# Substitutions in a minibinder against inosine-5'-monophosphate dehydrogenase

The target was inosine-5'-monophosphate dehydrogenase from Anaeromyxobacter, possibly a single domain of it.

Target sequence: MISVADFMTRDLVTVRESDDLALAESLLKLGGIRHLPVVRERKLVGLLTQRDLLRSGQAGAPAARDRAVSEVMTREPVAVRPGTGLAHAARLMLERKFGCLPVCEEDGLLVGIVTEADFVRFAADVVRDLDLVSEAVKARERAGQA

Starting minibinder: MKEISKEEKERLDKILRFLDIMIKWVKPKKKEFRKMIKKFEKKLSDEETPEDDKEFDELILNELKPVYKRLEIFEIFLLELKEEIEERKKQ

Structure prediction before any mutation:
């Protein structure tokens, strides 16, 4: 069984509840990421997505760049533990249509994140590496025959 | 766990069909890579193989093994996900 811990991203970009949306938006753009865990003393308290930022601007209010992350974030996001089976996490993401699953210890300590993009990248890397190595073998076998 | 709707069962069935396609693709690829690994391992154990050929064959083998390992991981994941979805459908 493959666990979430074997797959998850450990190098996390996070924000605090009191940070403003301008900082959050900058981190999403500069990091090339779509999800920001919101933490309080390294424990998960929320999740902020690029979609959440978009919705906050669609209410016709002026861009409130100084609004707190806590005003927009999803509270009590679904999270899994490092020992959770990767297939179980994937089914949960598919069923609940989550683009992201934070990974926490029992005490709420945030230790990682798993995203749909991670699965896509894994599959793409498998296909690419398979193609490259297959071509190397063919080239080696042709050289041996010559 | 909440009982799933007919619409969700149909969506899960589409996912299962896709998983079956991926499993049918990965199994023969994994078998092909295992055969290539065994072939190069045999070549490296042959004392009559020239030293230059052994060096090149070892480079190829070192590329094959990590790809084979990732194919194994991918297959295990696909099979486990299929089981997870099949069990969810029964609920």

All structures and outcomes here were predicted by computation, and none was measured experimentally.

## E63K

Glu63, in the binder's second helix, lay against target Val133. E63K was flagged as probably making no difference to predicted affinity, and the starting design was kept. Lysine made the same contact despite its opposite charge, suggesting that the valine needed only the hydrocarbon stem common to both side chains.

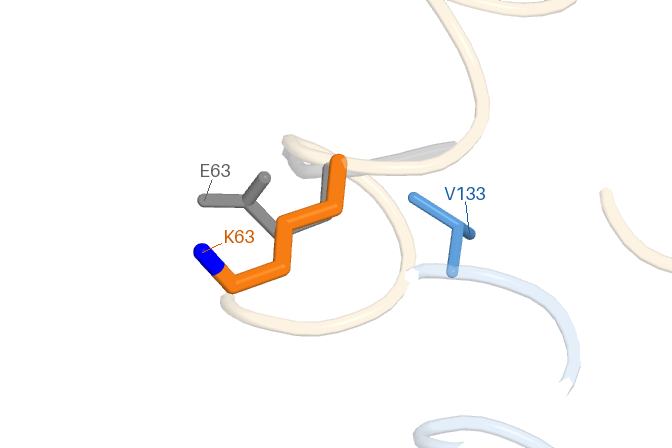
E63K beside target Val133, with the old side chain gray, the new one orange and target residues blue. Only one of the repeated predictions is pictured each time, with dashes for its possible hydrogen bonds; the discussion ignores those that don't recur across predictions.

## K43Y

Lys43, in the binder's first helix, stood near the like charge of target Arg140. For K43Y, the predicted verdict on binding was neutral, and it was not adopted. Tyrosine only grazed the arginine, and binder Asp53 lost its backbone hydrogen bond to that residue. Any relief from repulsion was apparently small or offset.

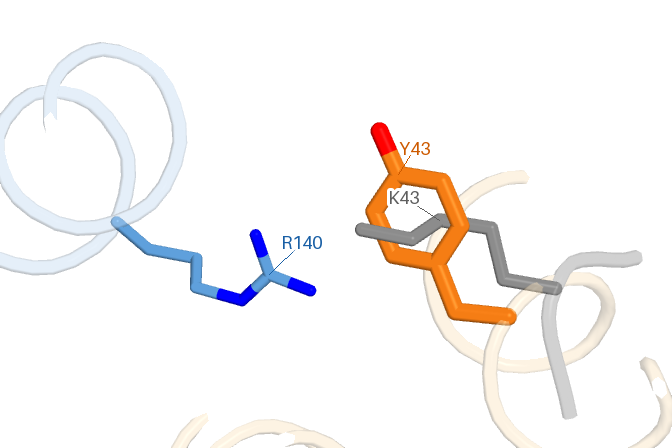
K43Y beside target Arg140.

## W25Q/L64F/I73L

Binder Trp25 covered target Val127 and Leu130, binder Leu64 met target Val133 and Val137, and binder Ile73 touched target Ile2 and Phe122. Changing all three loosened the modelled hold on the target, and the variant was dropped. Gln25 found no steady partner, Phe64 shifted to target Ala136, and Leu73 kept only target Ile2. Poorer hydrophobic coverage was a plausible cause, though no single substitution could be blamed.

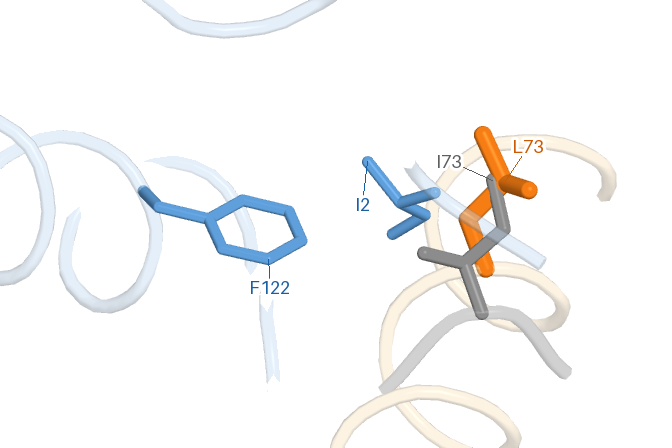
I73L with target Ile2 and Phe122.

## F33I/K39R/E84H

Binder Phe33 rested on target Leu130 and Val133, and binder Lys39 paired with target Glu141. Binder Glu84 lay against target Ala87, hydrogen-bonded to His88 and formed a salt bridge with Arg91. For this variant, the predicted strength of binding shrank, and it was set aside.

Arg39 preserved its salt bridge, but the smaller Ile33 no longer reached target Val133. His84 kept its neighbors without the hydrogen bond or the salt bridge, as might be expected on losing a carboxylate. Either loss could have contributed.

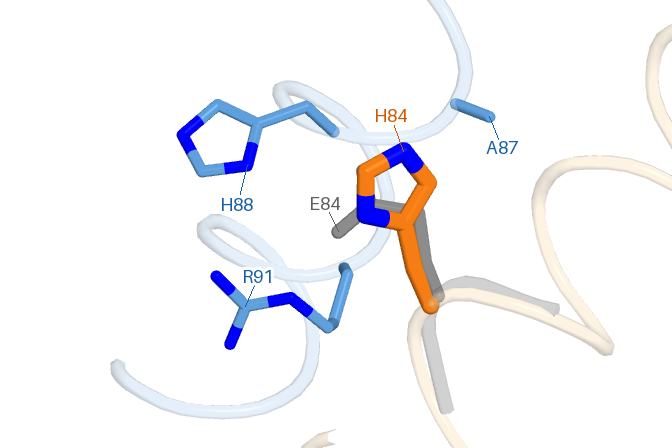
E84H with target Ala87, His88 and Arg91.

## F56Y

Phe56, in the binder's second helix, leaned on target Arg140. Upon F56Y, the complex was predicted to form about as readily, so phenylalanine stayed. Tyrosine made the same contact. Either aromatic ring can lie against an arginine, and the added hydroxyl seemed to offer nothing further.

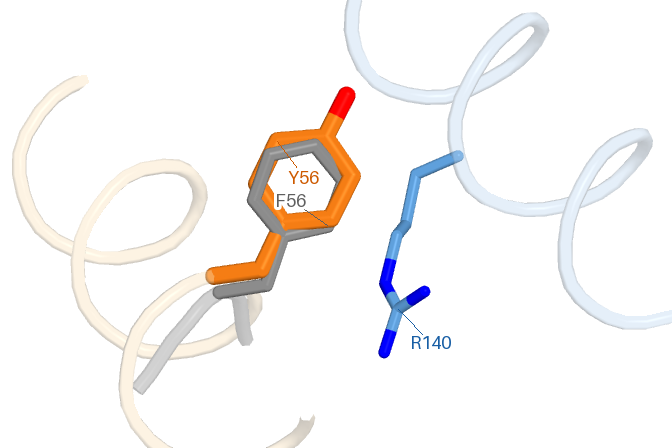
F56Y beside target Arg140.

## K29L/D53L/L81V

Binder Lys29 touched target Leu130, while binder Asp53 held target Arg140 through a salt bridge and a backbone hydrogen bond. Binder Leu81 sat among target Ala87, Ala90, Arg91 and Leu94. The best design so far was predicted to be a much better binder than this variant, and it remained in place.

Leu29 kept its contact, but Leu53 could only rest against the arginine, and the shorter Val81 reached target Ala87 alone. The combination probably suffered from weakening two widely separated parts of the interface.

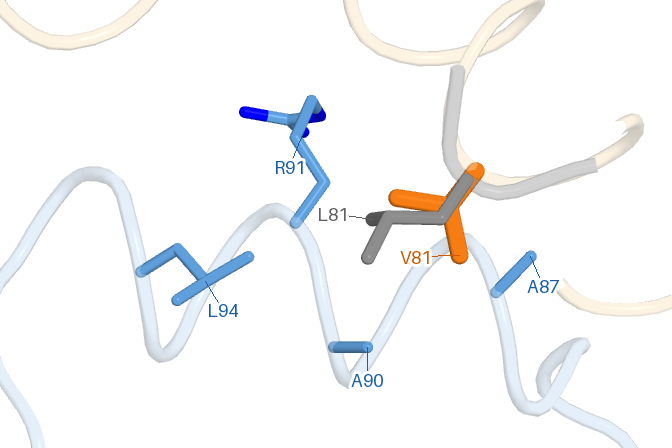
L81V with target Ala87, Ala90, Arg91 and Leu94.

## L64F

Binder Leu64, which contacted target Val133 and Val137, was next changed on its own. L64F was flagged for a predicted loss of affinity and rejected. Phenylalanine still touched both valines, but binder Ile60 left target Ala136, binder Glu63 left target Val133, and binder Asp53 lost its backbone hydrogen bond. The ring may have been too bulky for the helix to settle, which could also have hurt W25Q/L64F/I73L.

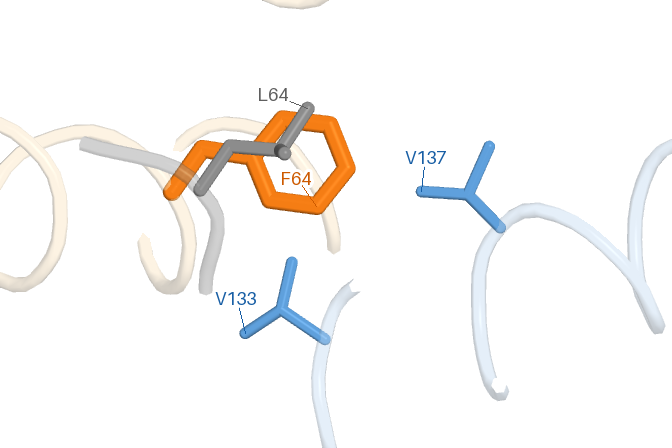
L64F with target Val133 and Val137.

## R11Y

Arg11, early in the binder's first helix, hydrogen-bonded to the backbone of target Leu94. The computed verdict on binding for R11Y was neutral, and arginine was retained. Tyrosine kept the bond and also lay against the leucine, while binder Glu8 came near the like charge of target Glu95. Either hydrogen-bond donor apparently served.

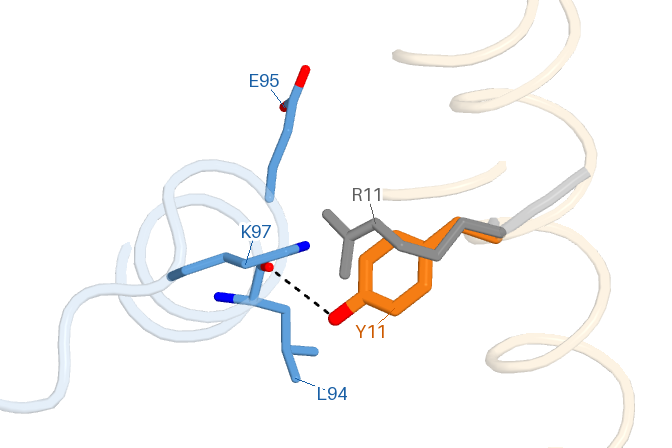
R11Y with target Leu94, Glu95 and Lys97.

## R70Y

Arg70, in the binder's second helix, lay along target Asp129 and formed a salt bridge with it. Changing it to tyrosine made the predicted hold looser, and the substitution was discarded. The ring met target Val126 instead. That nonpolar contact seemed a poor exchange for a positive charge beside the aspartate.

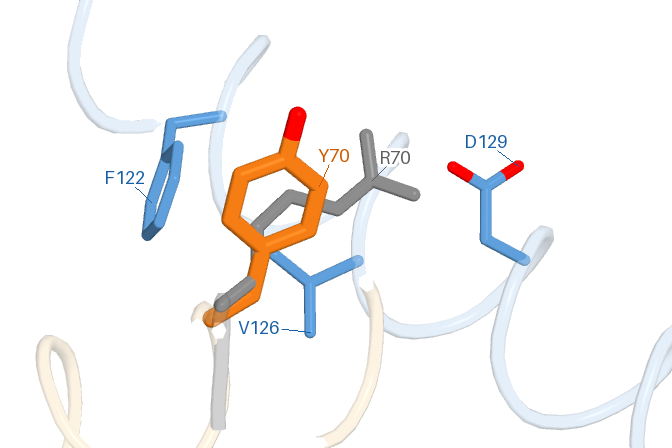
R70Y with target Phe122, Val126 and Asp129.

## F33W

Phe33, in the binder's first helix, covered target Leu130 and Val133. For the F33W variant, the predicted strength of binding persisted, and the best design so far stood. Tryptophan covered the same residues, while binder Lys29 lost contact with target Leu130. The site appeared to tolerate a larger ring without rewarding it.

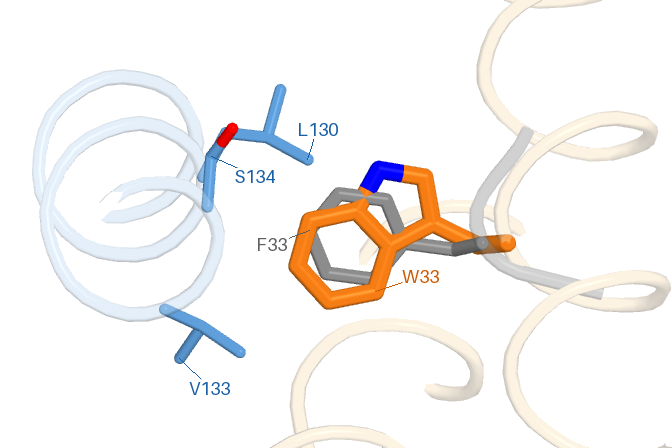
F33W with target Leu130, Val133 and Ser134.

## F74I/E80F/L81I

In the binder's second helix, Phe74 touched target Phe122, Glu80 touched target Met1, and Leu81 lay among target Ala87, Ala90, Arg91 and Leu94. Upon these substitutions, the complex was predicted to form far less readily, and they were abandoned. The variant could not be placed reliably on the target, so contacts offered no explanation. Isoleucine branches close to the backbone and may have fitted poorly at either site, but this was conjecture.

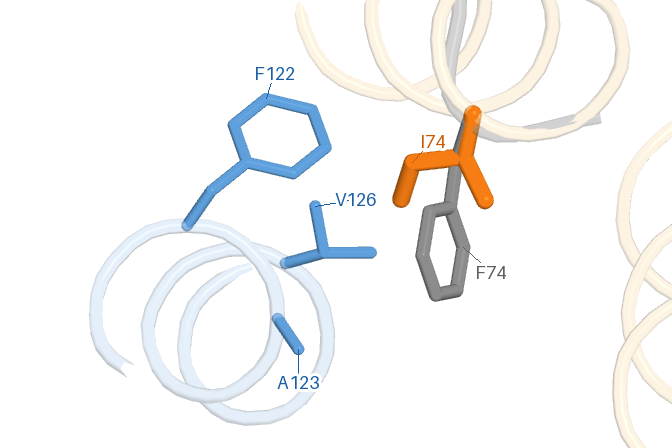
F74I, overlaid on the earlier design's pose, with target Phe122, Ala123 and Val126.

## D53Y/F77Y/E80M

Binder Asp53 paired with target Arg140, and binder Glu80 touched target Met1. Binder Phe77 occupied a hydrophobic patch made by target Leu86, Ala87, Ala90 and Phe119. The best design so far was predicted to outperform this variant by a wide margin and was kept. No trustworthy binding arrangement emerged. Removing a salt bridge and bringing a hydroxyl into a nonpolar site were both possible costs, but neither was isolated.

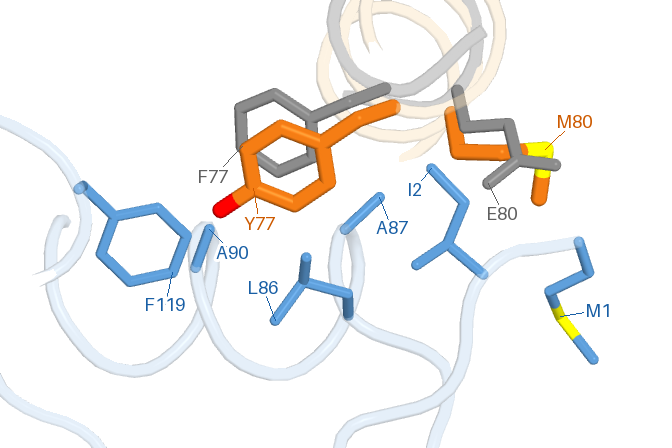
F77Y/E80M, overlaid on the earlier design's pose, with target Met1, Ile2, Leu86, Ala87, Ala90 and Phe119.

## K39V

Lys39, in the binder's first helix, formed a salt bridge with target Glu141. K39V was flagged as leaving predicted affinity about the same, and it was not carried forward. Valine made no lasting target contact, while binder Glu80 gained a hydrogen bond to the backbone of target Ile2. The salt bridge seemed dispensable, perhaps because water competes well for charges at an interface's edge.

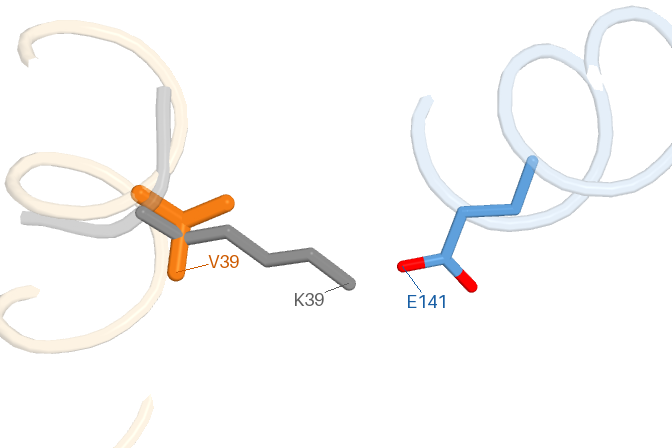
K39V beside target Glu141.

## M1Y

The binder's own Met1, in a loop at the start of its chain, only brushed target Arg91. For M1Y, the predicted verdict on binding was neutral, and methionine stayed. Tyrosine found no consistent partner, which suggested that this terminus contributed little to recognition.

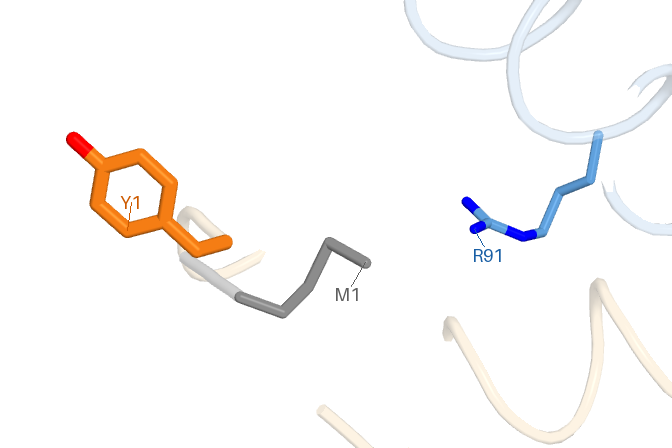
Binder substitution M1Y with target Arg91.

## F77V

Binder Phe77, nestled against target Leu86, Ala87, Ala90 and Phe119, was now changed alone. Valine loosened the computed hold on the target and was rejected. It merely skimmed target Ile2, Leu86 and Ala87. Although hydrophobic, it was probably too short to fill the space that the small alanines left for a ring.

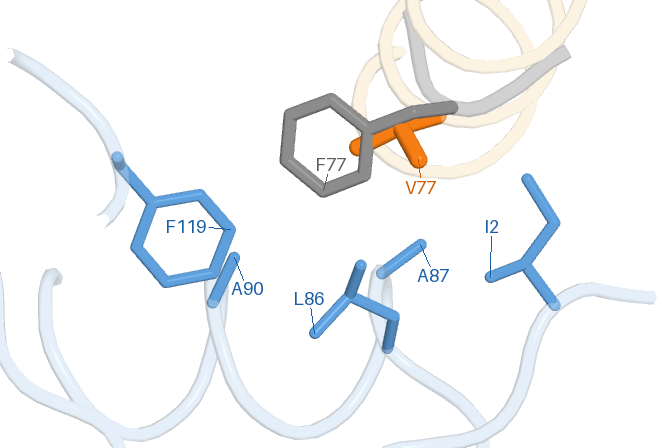
F77V with target Ile2, Leu86, Ala87, Ala90 and Phe119.

## R11V/D57E/L71R

Binder Arg11 bonded to the backbone of target Leu94, binder Asp57 paired with target Arg140, and binder Leu71 touched target Leu130. For this variant, the predicted strength of binding fell sharply, and it was dropped. Its position on the target was too uncertain to assign contacts. Valine's side chain cannot donate a hydrogen bond, and Arg71 would bring charge to a hydrophobic surface, but the responsible substitution remained unknown.

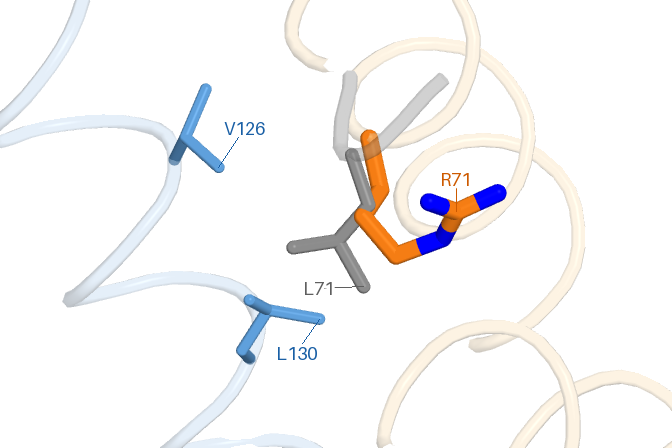
L71R, overlaid for comparison, with target Val126 and Leu130.

## M36W

Met36, in the binder's first helix, rested on target Val137. Upon M36W, the complex was predicted to form more readily, and this variant became the best design so far. Tryptophan kept the valine contact and extended to target Ser134, about one helical turn away. Its broad, rigid ring probably covered surface that the slender methionine had left open.

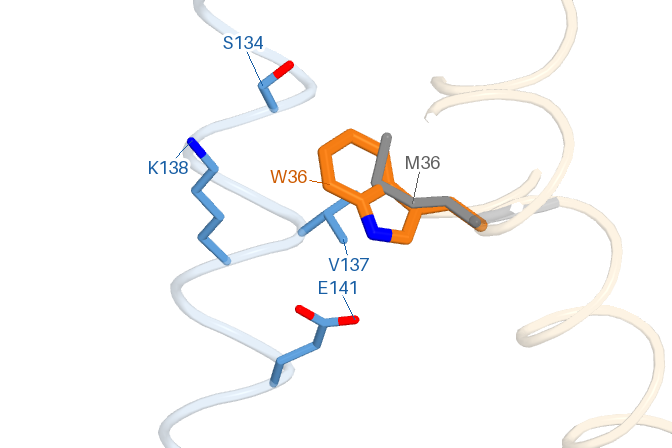
M36W with target Ser134, Val137, Lys138 and Glu141.

## K39R/R70K/I73F

In the design carrying Trp36, binder Lys39 paired with target Glu141, and binder Arg70 touched target Phe122 and paired with Asp129. Binder Ile73 now contacted only target Ile2. With K39R/R70K/I73F added, the variant was predicted to outperform the best design so far, and all three substitutions were carried forward.

Arg39 and Lys70 preserved their salt bridges, while Phe73 reached target Ile2, Phe7, Leu86 and Phe122. Elsewhere, binder Val67 gained target Val133, binder Glu80 bonded to the backbone of target Ile2, and binder Ile15 left target Leu94. Fuller occupation of the hydrophobic site at binder position 73 was an attractive explanation, although I73F was never tried alone.

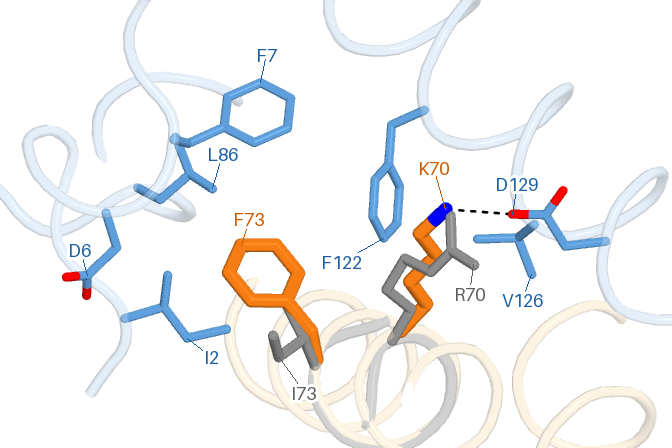
R70K/I73F with target Ile2, Asp6, Phe7, Leu86, Phe122, Val126 and Asp129.

## D57N

Asp57, in the binder's second helix, formed a salt bridge with target Arg140. D57N was flagged as having little effect on predicted affinity, and aspartate was retained. Asparagine hydrogen-bonded to the same arginine. A neutral acceptor apparently sufficed, perhaps because binder Asp53 still supplied a negative charge nearby.

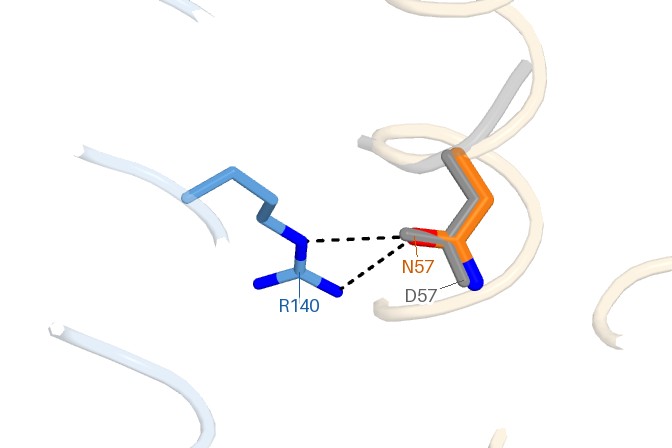
D57N beside target Arg140.

## The resulting design

The best design overall carried M36W/K39R/R70K/I73F. It was predicted to bind better than the starting design, with a confidently modelled interface.

Final sequence: MKEISKEEKERLDKILRFLDIMIKWVKPKKKEFRKWIKRFEKKLSDEETPEDDKEFDELILNELKPVYKKLEFFEIFLLELKEEIEERKKQ

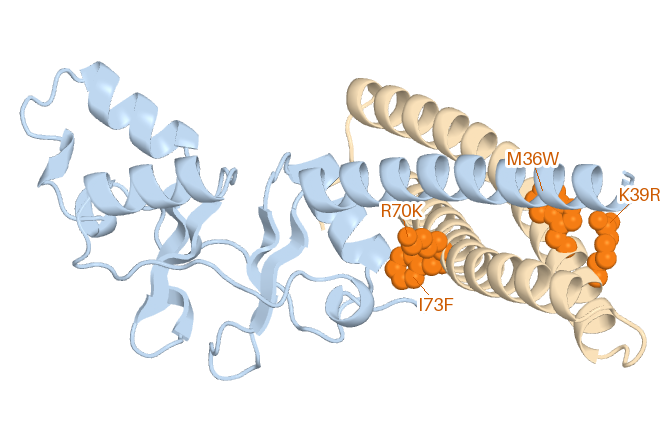
The final complex, with the target pale blue, the binder pale orange and side chains that differ from the start as orange spheres.

## What this target wants from a binder

The predictions favored hydrophobic side chains sized to their sites. Phenylalanine at binder position 77 suited the patch around target Leu86 and Phe119, and the best design placed another beside it at 73. Along the target helix bearing Leu130, Ser134 and Val137, the preference was for tryptophan at binder position 36 and leucine at 64, with either phenylalanine or tryptophan at 33. Binder Trp25, Leu71, Phe74, Glu80 and Leu81 seemed worth keeping, although they were changed only in combinations.

Among polar contacts, the predictions favored a positive residue at binder position 70, facing target Asp129. Combined variants also gave tentative support to binder Asp53 opposite target Arg140, and to binder Glu84 opposite target His88 and Arg91. Binder positions 1, 11, 39, 43, 56, 57 and 63 tolerated the single substitutions tried. The changes to avoid, by these predictions, were shrinking the ring at binder position 77, crowding position 64 with an aromatic side chain, and giving up the charge at position 70.